# A minibinder against an HxlR family transcriptional regulator

The starting design was a 64-residue, three-helix minibinder modelled against an HxlR family transcriptional regulator from Pseudomonadota. All structures here were predicted, and every statement about binding rests on computed scoring of their interfaces rather than on measurement.

Target sequence: MTEDVRSPPADVFKEACISRRILESLADKWALLLIHRLASGPARTAELRRCIGGISEKMLIQTLRRLERNGFVVRRSFNEVPPRVEYSLTALGASLSEPIRAFDTWVERNIAAVTAAQQAFDGRKD

Starting binder: GLFAFFNLPKELRKSEARAIIDSFRAQAEENRRREKRGEPIEPFTKEMRGAFFIAQLIEMSLNQ

Structure prediction before any mutation:
Amino acid sequence: MTEDVRSPPADVFKEACISRRILESLADKWALLLIHRLASGPARTAELRRCIGGISEKMLIQTLRRLERNGFVVRRSFNEVPPRVEYSLTALGASLSEPIRAFDTWVERNIAAVTAAQQAFDGRKD
Amino acid sequence: GLFAFFNLPKELRKSEARAIIDSFRAQAEENRRREKRGEPIEPFTKEMRGAFFIAQLIEMSLNQ
């Protein structure tokens, strides 16, 4: 493990030991945002929709279904009035939260550079 | 964070993910040259490897 620092993985399709189909299901901003949010704990669909601005209910359910099918999340139904349904990460889903958190940390550390790049991009049209 | 990144325009998200990928690949190539010359390398931490993995997924999602 400590010896793995010499180079990055060459390609996620070759090194991750994750099938191409599963990688394609993760190659989606909604999937990444959902796993990131669920790393903080279980959540209901309404809560996920509020947290992830711009996602439609159809897209949310489709994405959750894909993540559940691939073993990244689990759906739990509670005996309440009205009925409550929650989604949470599996152990496999939680393992993805580490690299997502690493990327989140990178963005946070480099936000000034990202903001500057956006401002330069927007100004180029003139 | 991650939410701020996804609030960027699509073209900026694409270029930033590409920049991360290219930076890591350039470091890997430089490390290969350093090893050949018997020089110390700049190691990739577990955190850096994770960020590289996610950047690749992001770029892949934007090319769909």

On binder helix 1, Leu2, Phe3, Phe5 and Phe6 covered a largely hydrophobic surface that included target Leu32, Leu33, Phe103 and Val107. Helix 2 placed Ile20 against target Phe103 and Trp106. Helix 3 lay across target Leu23, Ala27, Pro99 and Phe103, and the loop before it met the target's N-terminal segment.

Mutated positions always belong to the binder. Each variant was compared with the parent sequence, the best design at that point, and its mutations were carried forward only where stated.

## The target's N-terminal segment and central hydrophobic patch

The first variant combined Phe24Met with Arg49Phe. Phe24, on helix 2, grazed target Pro8, while Arg49, on helix 3, hydrogen-bonded to the backbone of target Ser7 and rested on Pro9. Predicted binding was reduced. The binder could not be placed reliably, and the effects of the two mutations could not be separated.

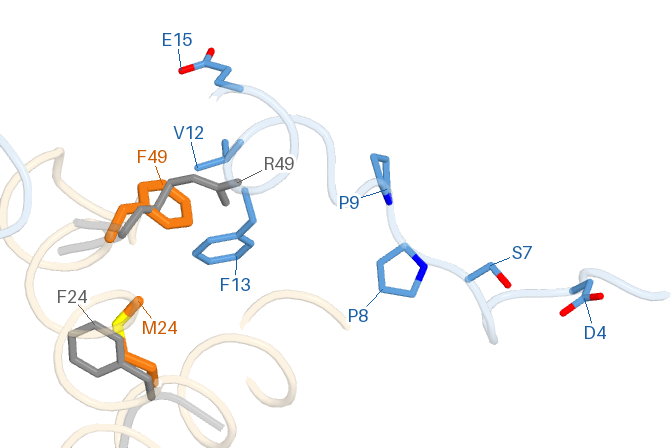
Phe24Met and Arg49Phe near target Ser7, Pro8 and Pro9, with old side chains gray, new ones orange and target residues blue. Only one of the repeated predictions is pictured each time, with dashes for its possible hydrogen bonds; the text follows the consensus of the predictions, so the two can differ.

Phe24Trp enlarged the ring that had brushed target Pro8. This variant scored about level with the parent sequence. The tryptophan found no lasting partner, and binder Glu47 lost its contact with target Ala102. The extra aromatic surface apparently went unused.

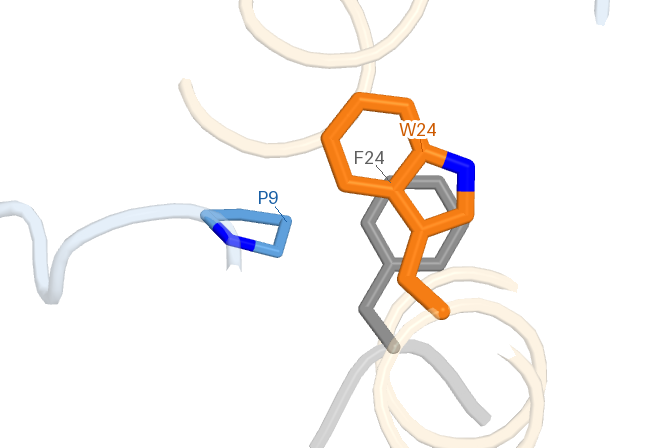
Phe24Trp shown with target Pro9.

Phe52Ile and Ile54Trp were made together on helix 3. Phe52 had touched target Pro9, and Ile54 sat among target Leu32, Pro99, Ile100 and Phe103. Predicted binding fell sharply, and no dependable complex emerged. Tryptophan may have been too large for the space around position 54, although Phe52Ile could have contributed.

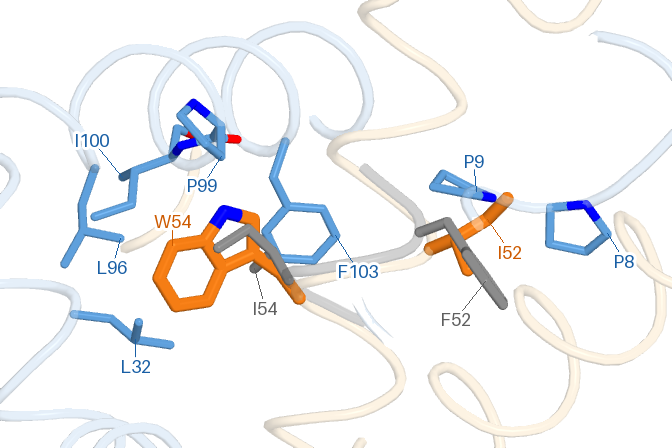
Phe52Ile and Ile54Trp with target Pro9, Leu32, Pro99, Ile100 and Phe103.

Arg49Lys kept the positive charge of a residue that had reached target Ser7 and Pro9. Predicted binding was essentially unchanged. Lysine still lay against Pro9 but lacked the hydrogen bond to the Ser7 backbone, suggesting that this bond added little.

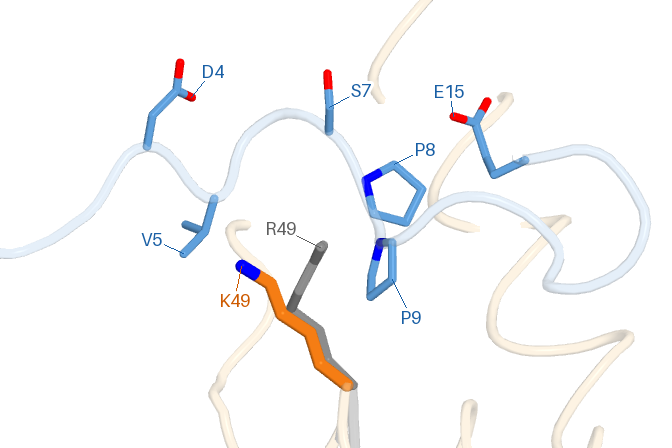
Arg49Lys beside target Ser7, Pro8 and Pro9.

## The margins of the interface

Glu11Val replaced a helix 2 residue that had no persistent contact with the target. The variant scored far below the parent sequence, with its placement uncertain. Interface contacts did not explain this. Glutamate may have supported the binder's own fold, since it suits an exposed helix better than a hydrophobic, β-branched residue does.

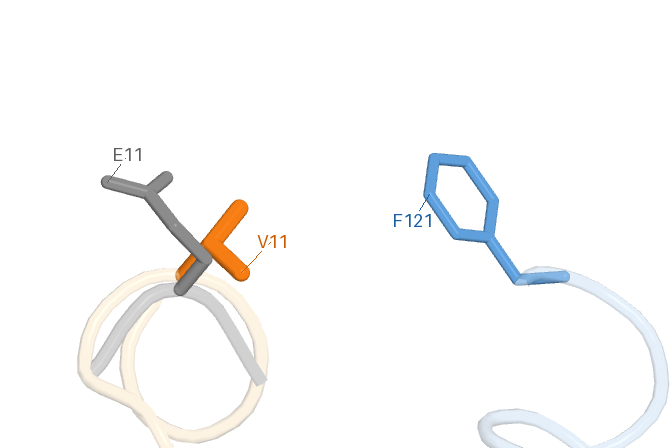
Glu11Val shown with target Phe121.

In the loop before helix 3, Phe44Val removed a ring from a residue that lay against target Ser7 and Pro8 and shared a backbone hydrogen bond with Val5. Predicted binding stayed about the same. Valine held none of those contacts. Elsewhere, binder Glu16 reached target Val114, and binder Glu47 lost its salt bridge to target Arg109. The loop's hold on the target appeared dispensable.

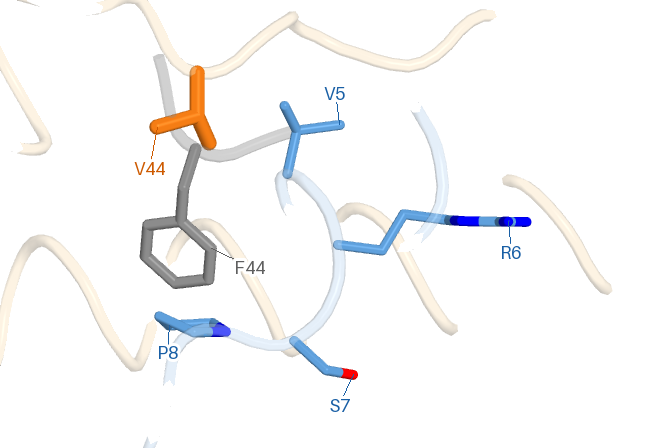
Phe44Val alongside target Val5 through Pro8.

Glu11Phe and Leu12Ser altered neighbours on helix 2, where Glu11 had no regular partner and Leu12 only skimmed target Gln118. The pair scored below the parent sequence and gave no trustworthy binding geometry. With so little direct contact at stake, an effect on the binder's helix was plausible, though neither mutation could be singled out.

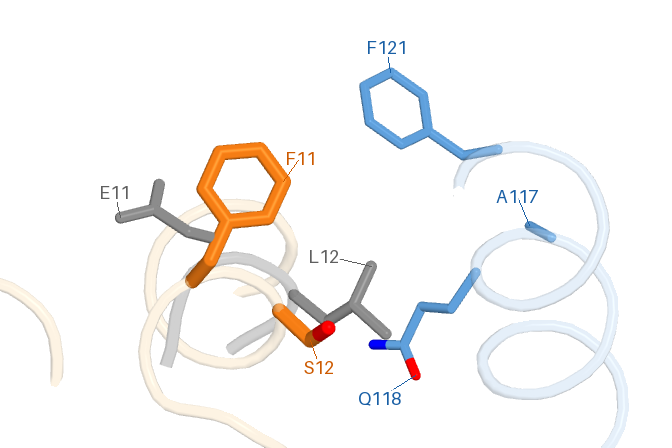
Glu11Phe and Leu12Ser near target Ala117, Gln118 and Phe121.

## The surface around target Phe103

Ile54Leu exchanged one isomer for another at the position facing target Leu32, Pro99, Ile100 and Phe103. Predicted binding was greatly reduced, and the model no longer settled on a clear arrangement. Leucine has the same volume but branches farther from the backbone. Taken with the variant containing Ile54Trp, this suggested that the site needed a particular shape as well as hydrophobicity.

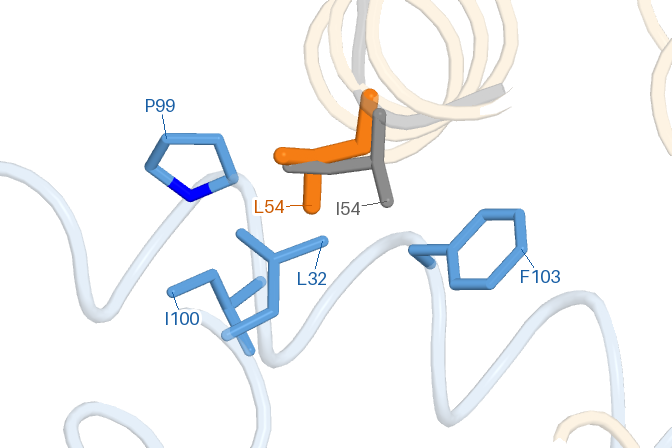
Ile54Leu among target Leu32, Pro99, Ile100 and Phe103.

Phe5Ile was paired with Glu47Asp. Phe5, on helix 1, had covered target Phe103 and Val107, while Glu47, on helix 3, touched target Ala102 and formed a salt bridge with Arg109. The variant scored far below the parent sequence, and its contacts could not be assigned. Lost aromatic packing was one possible cause, but the shorter acid was not tested alone.

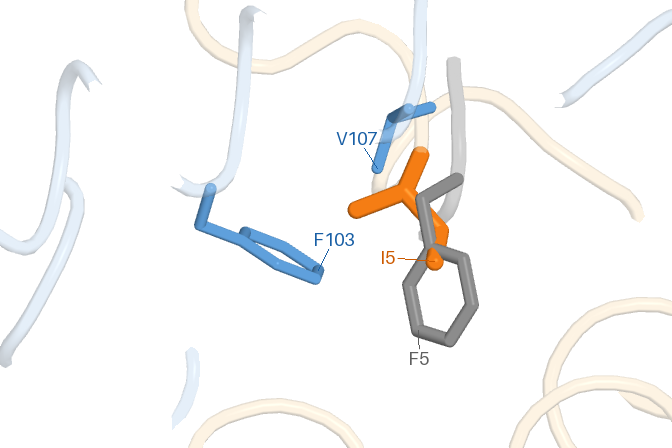
Phe5Ile facing target Phe103 and Val107.

Glu47Arg reversed the charge beside target Ala102 and Arg109. Predicted binding was reduced, leaving the binder's position in doubt. Repulsion between the arginines seemed a likelier reason than loss of the salt bridge alone, because that bridge had disappeared in the Phe44Val variant at no evident cost.

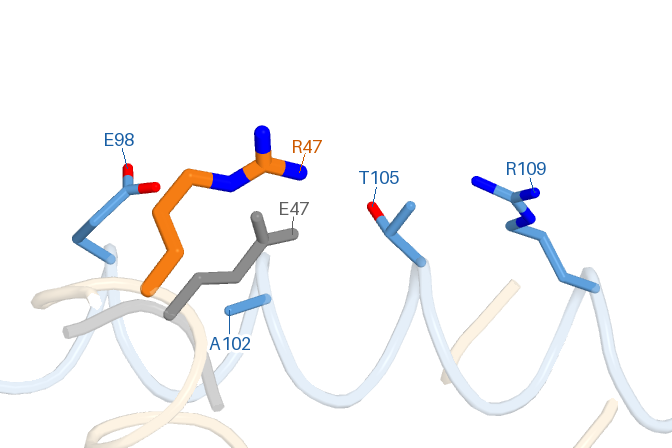
Glu47Arg with target Glu98, Ala102, Thr105 and Arg109.

Phe6Arg and Phe53Tyr changed aromatic residues on helices 1 and 3. Phe6 had lain against target Lys29, Leu32 and Leu33, and Phe53 against target Val12, Leu23 and Pro99. A large drop in predicted binding followed, with no well-defined complex. Both mutations brought polar groups to mostly nonpolar surfaces, and arginine added positive charge near target Lys29, so either could have been responsible.

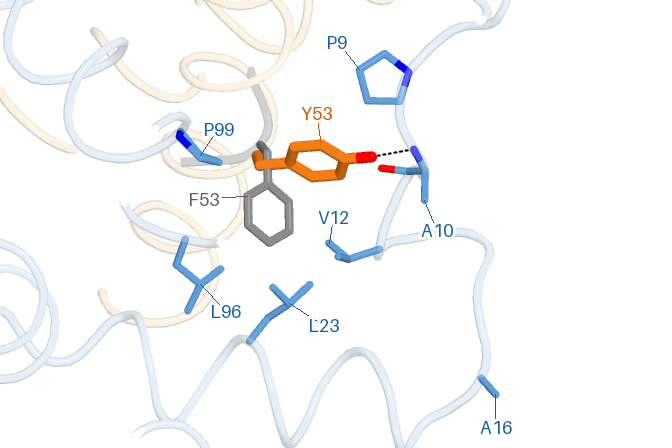
Phe53Tyr near target Val12, Leu23, Leu96 and Pro99.

Ile58Thr put a smaller, hydroxyl-bearing side chain where helix 3 touched target Phe103. It scored below the parent sequence, and the model offered no reliable contacts. A hydroxyl facing a phenyl ring would probably give up water without gaining a good hydrogen-bond partner.

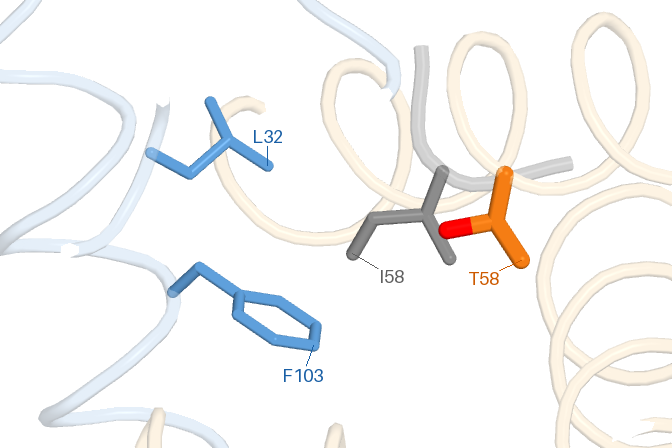
Ile58Thr beside target Leu32 and Phe103.

Phe5Met came with Ser61Phe. Phe5 had contacted target Phe103 and Val107, and Ser61, late in helix 3, sat against target Ala27. Predicted binding was much reduced, and the docking became ambiguous. Like the earlier variant lacking Phe5, this one was consistent with a need for that ring, but crowding at position 61 could also have explained it.

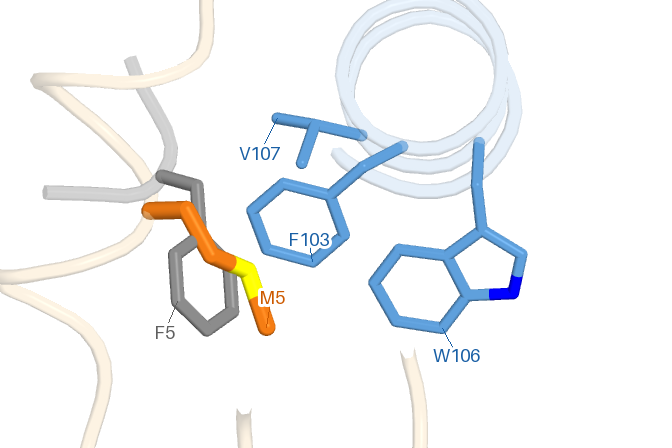
Phe5Met with target Phe103, Trp106 and Val107.

Ile58Val trimmed one carbon from the side chain resting on target Phe103. Predicted binding improved, and this variant became the parent sequence. Valine kept the contact, while binder Ala55 also reached Phe103 and binder Ala51 met target Ala102. Binder Glu47 let go of target Ala102 and Arg109. The smaller residue may have let helix 3 settle closer, and the contrast with similarly shaped threonine suggested that it also had to be nonpolar.

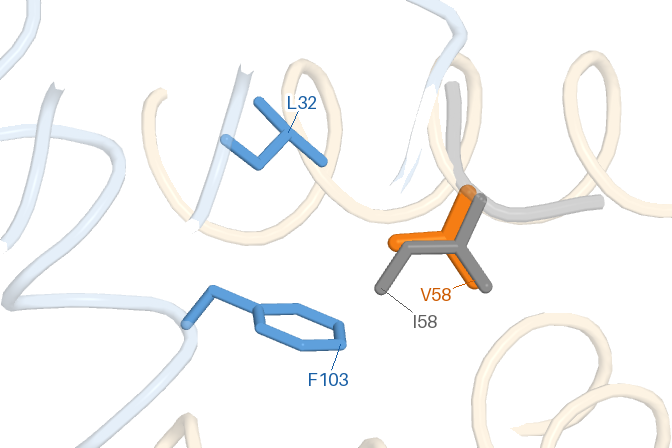
Ile58Val beside target Leu32 and Phe103.

## The target's C-terminal helices and the binder's loops

Leu12Glu introduced an acid at a helix 2 position that had no consistent target contact in the parent sequence. Predicted binding was reduced. Glutamate also stayed clear of the target, although binder Phe53 gained a contact with target Phe13. These contacts did not account for the decline, and leucine may instead have helped the binder pack internally.

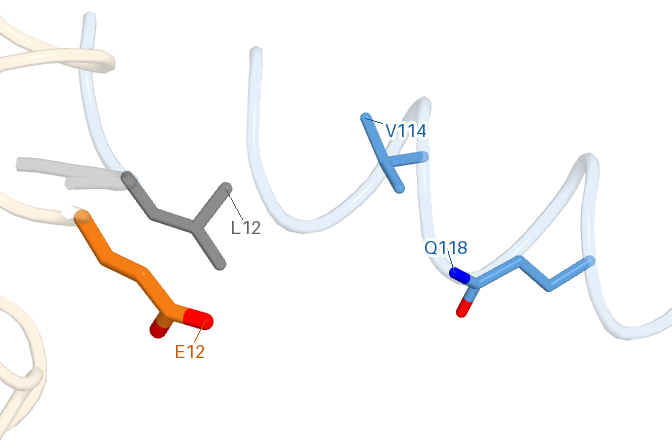
Leu12Glu shown with target Val114 and Gln118.

Gly1Tyr added a large ring at the binder's N-terminus, where glycine had made a backbone hydrogen bond to target Glu108. The variant scored far below the parent sequence. No credible placement was obtained, perhaps because tyrosine crowded the approach of helix 1 to the target.

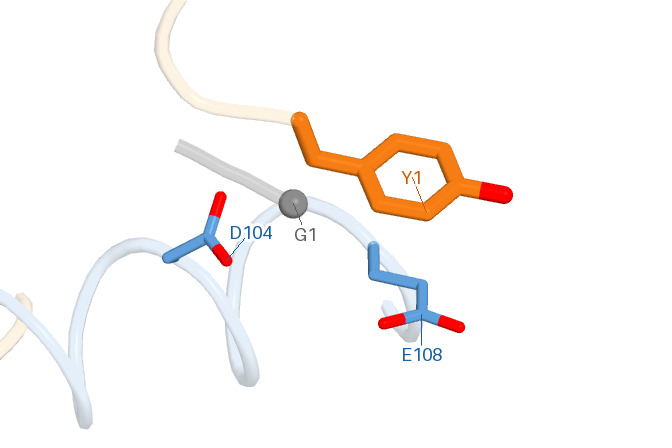
Gly1Tyr near target Asp104 and Glu108.

Gly1Ser was combined with Phe24Tyr. Gly1 had bonded to target Glu108, and Phe24 by now rested on target Pro8. This variant scored above the parent sequence, and both mutations were kept. Ser1 made backbone hydrogen bonds to target Asp104 and Glu108, and Tyr24 stayed on Pro8. Binder Leu2 gained target Leu32, while binder Arg49 and Phe52 left target Pro9 and Arg49 lost a salt bridge to target Glu3. A small polar residue may have anchored helix 1 better, but neither mutation was tested alone.

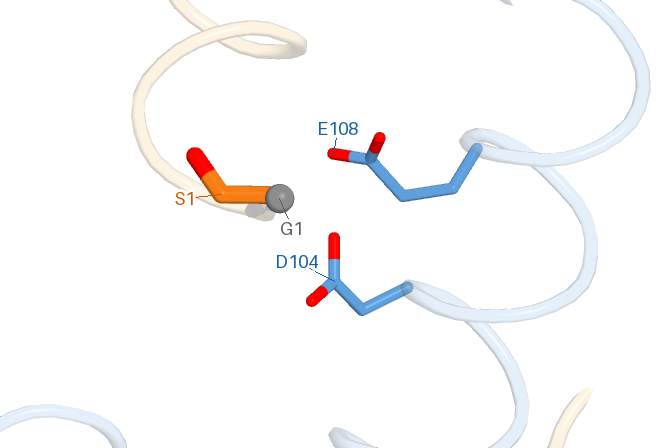
Gly1Ser near target Asp104 and Glu108.

Phe44Leu replaced the loop ring that still touched target Pro8. Predicted binding improved, so the mutation was carried forward. Leucine itself had no stable target contact, but binder Ser23 and Met48 reached target Trp106, and binder Ala51 reached target Phe103. The benefit was probably indirect, through the seating of the flanking helices. Removing the ring seemed insufficient by itself, since valine had been neutral in an earlier background.

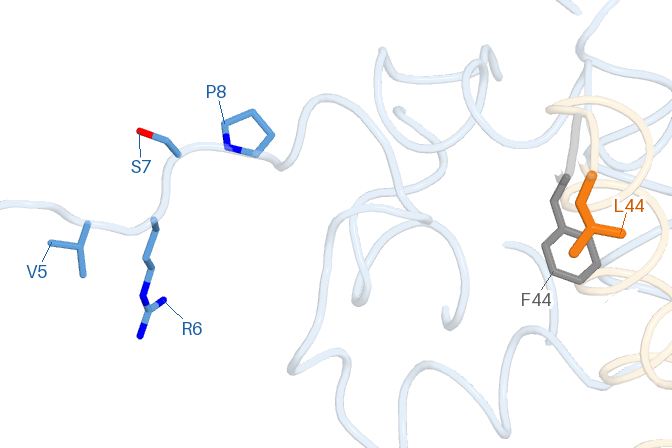
Phe44Leu alongside target Val5 through Pro8.

Glu16Ile made a helix 2 position hydrophobic where glutamate had only lightly touched target Val107 and Asn110. The variant scored above the parent sequence and replaced it. The binder shifted, with Ile16 nestling against target Val107, Ile111 and Val114 and binder Ser15 hydrogen-bonding to target Gln118. The contacts gained with Phe44Leu were lost. Isoleucine likely suited this aliphatic patch better than a carboxylate, which is costly to bury.

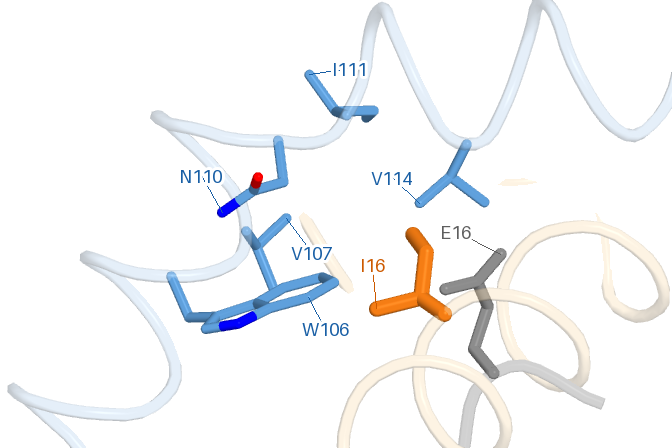
Glu16Ile with target Val107, Asn110, Ile111 and Val114.

## The interface as a whole

The best design carried Gly1Ser, Glu16Ile, Phe24Tyr, Phe44Leu and Ile58Val. Its interface was predicted with confidence, and it scored far above the starting design.

Final binder: SLFAFFNLPKELRKSIARAIIDSYRAQAEENRRREKRGEPIEPLTKEMRGAFFIAQLVEMSLNQ

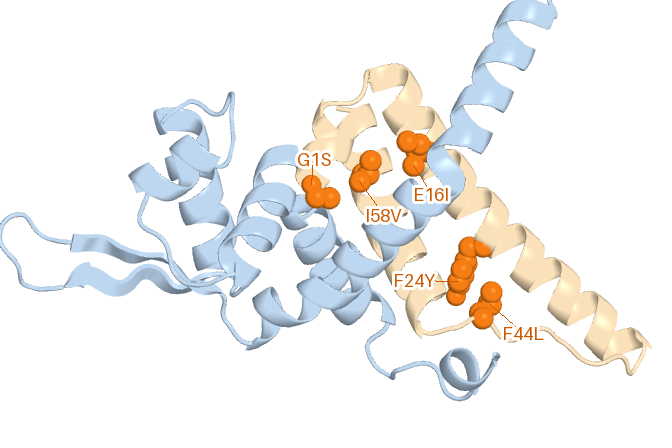
The final complex, with the target pale blue, the binder pale orange and side chains that differ from the start as orange spheres.

The predictions favored a continuous hydrophobic face centred on target Phe103. Binder Leu2, Phe3, Phe5 and Phe6 supplied large nonpolar side chains there and around target Leu33, while Ile16 and Ile20 extended the coverage to target Trp106, Val107, Ile111 and Val114. Helix 3 did best with isoleucine at 54 and compact valine at 58, alongside Ala51 and Ala55. Binder Phe53, Leu57, Met60 and Ser61 covered the region around target Leu23 and Ala27.

At the edges, the predictions favored a small first residue whose backbone could bond to target Asp104 and Glu108, along with binder Glu11, Leu12 and Leu44, whose side chains may have acted indirectly. Contacts with the target's N-terminal segment and the salt bridge to target Arg109 appeared optional.

Changes to avoid in the binder included leucine at 54, threonine at 58, arginine at 47, tyrosine at 1, valine at 11 and glutamate at 12. On the weaker evidence of paired mutations, the predictions also favored keeping the phenylalanines at 5, 6 and 53 and avoiding bulk at 54 and 61.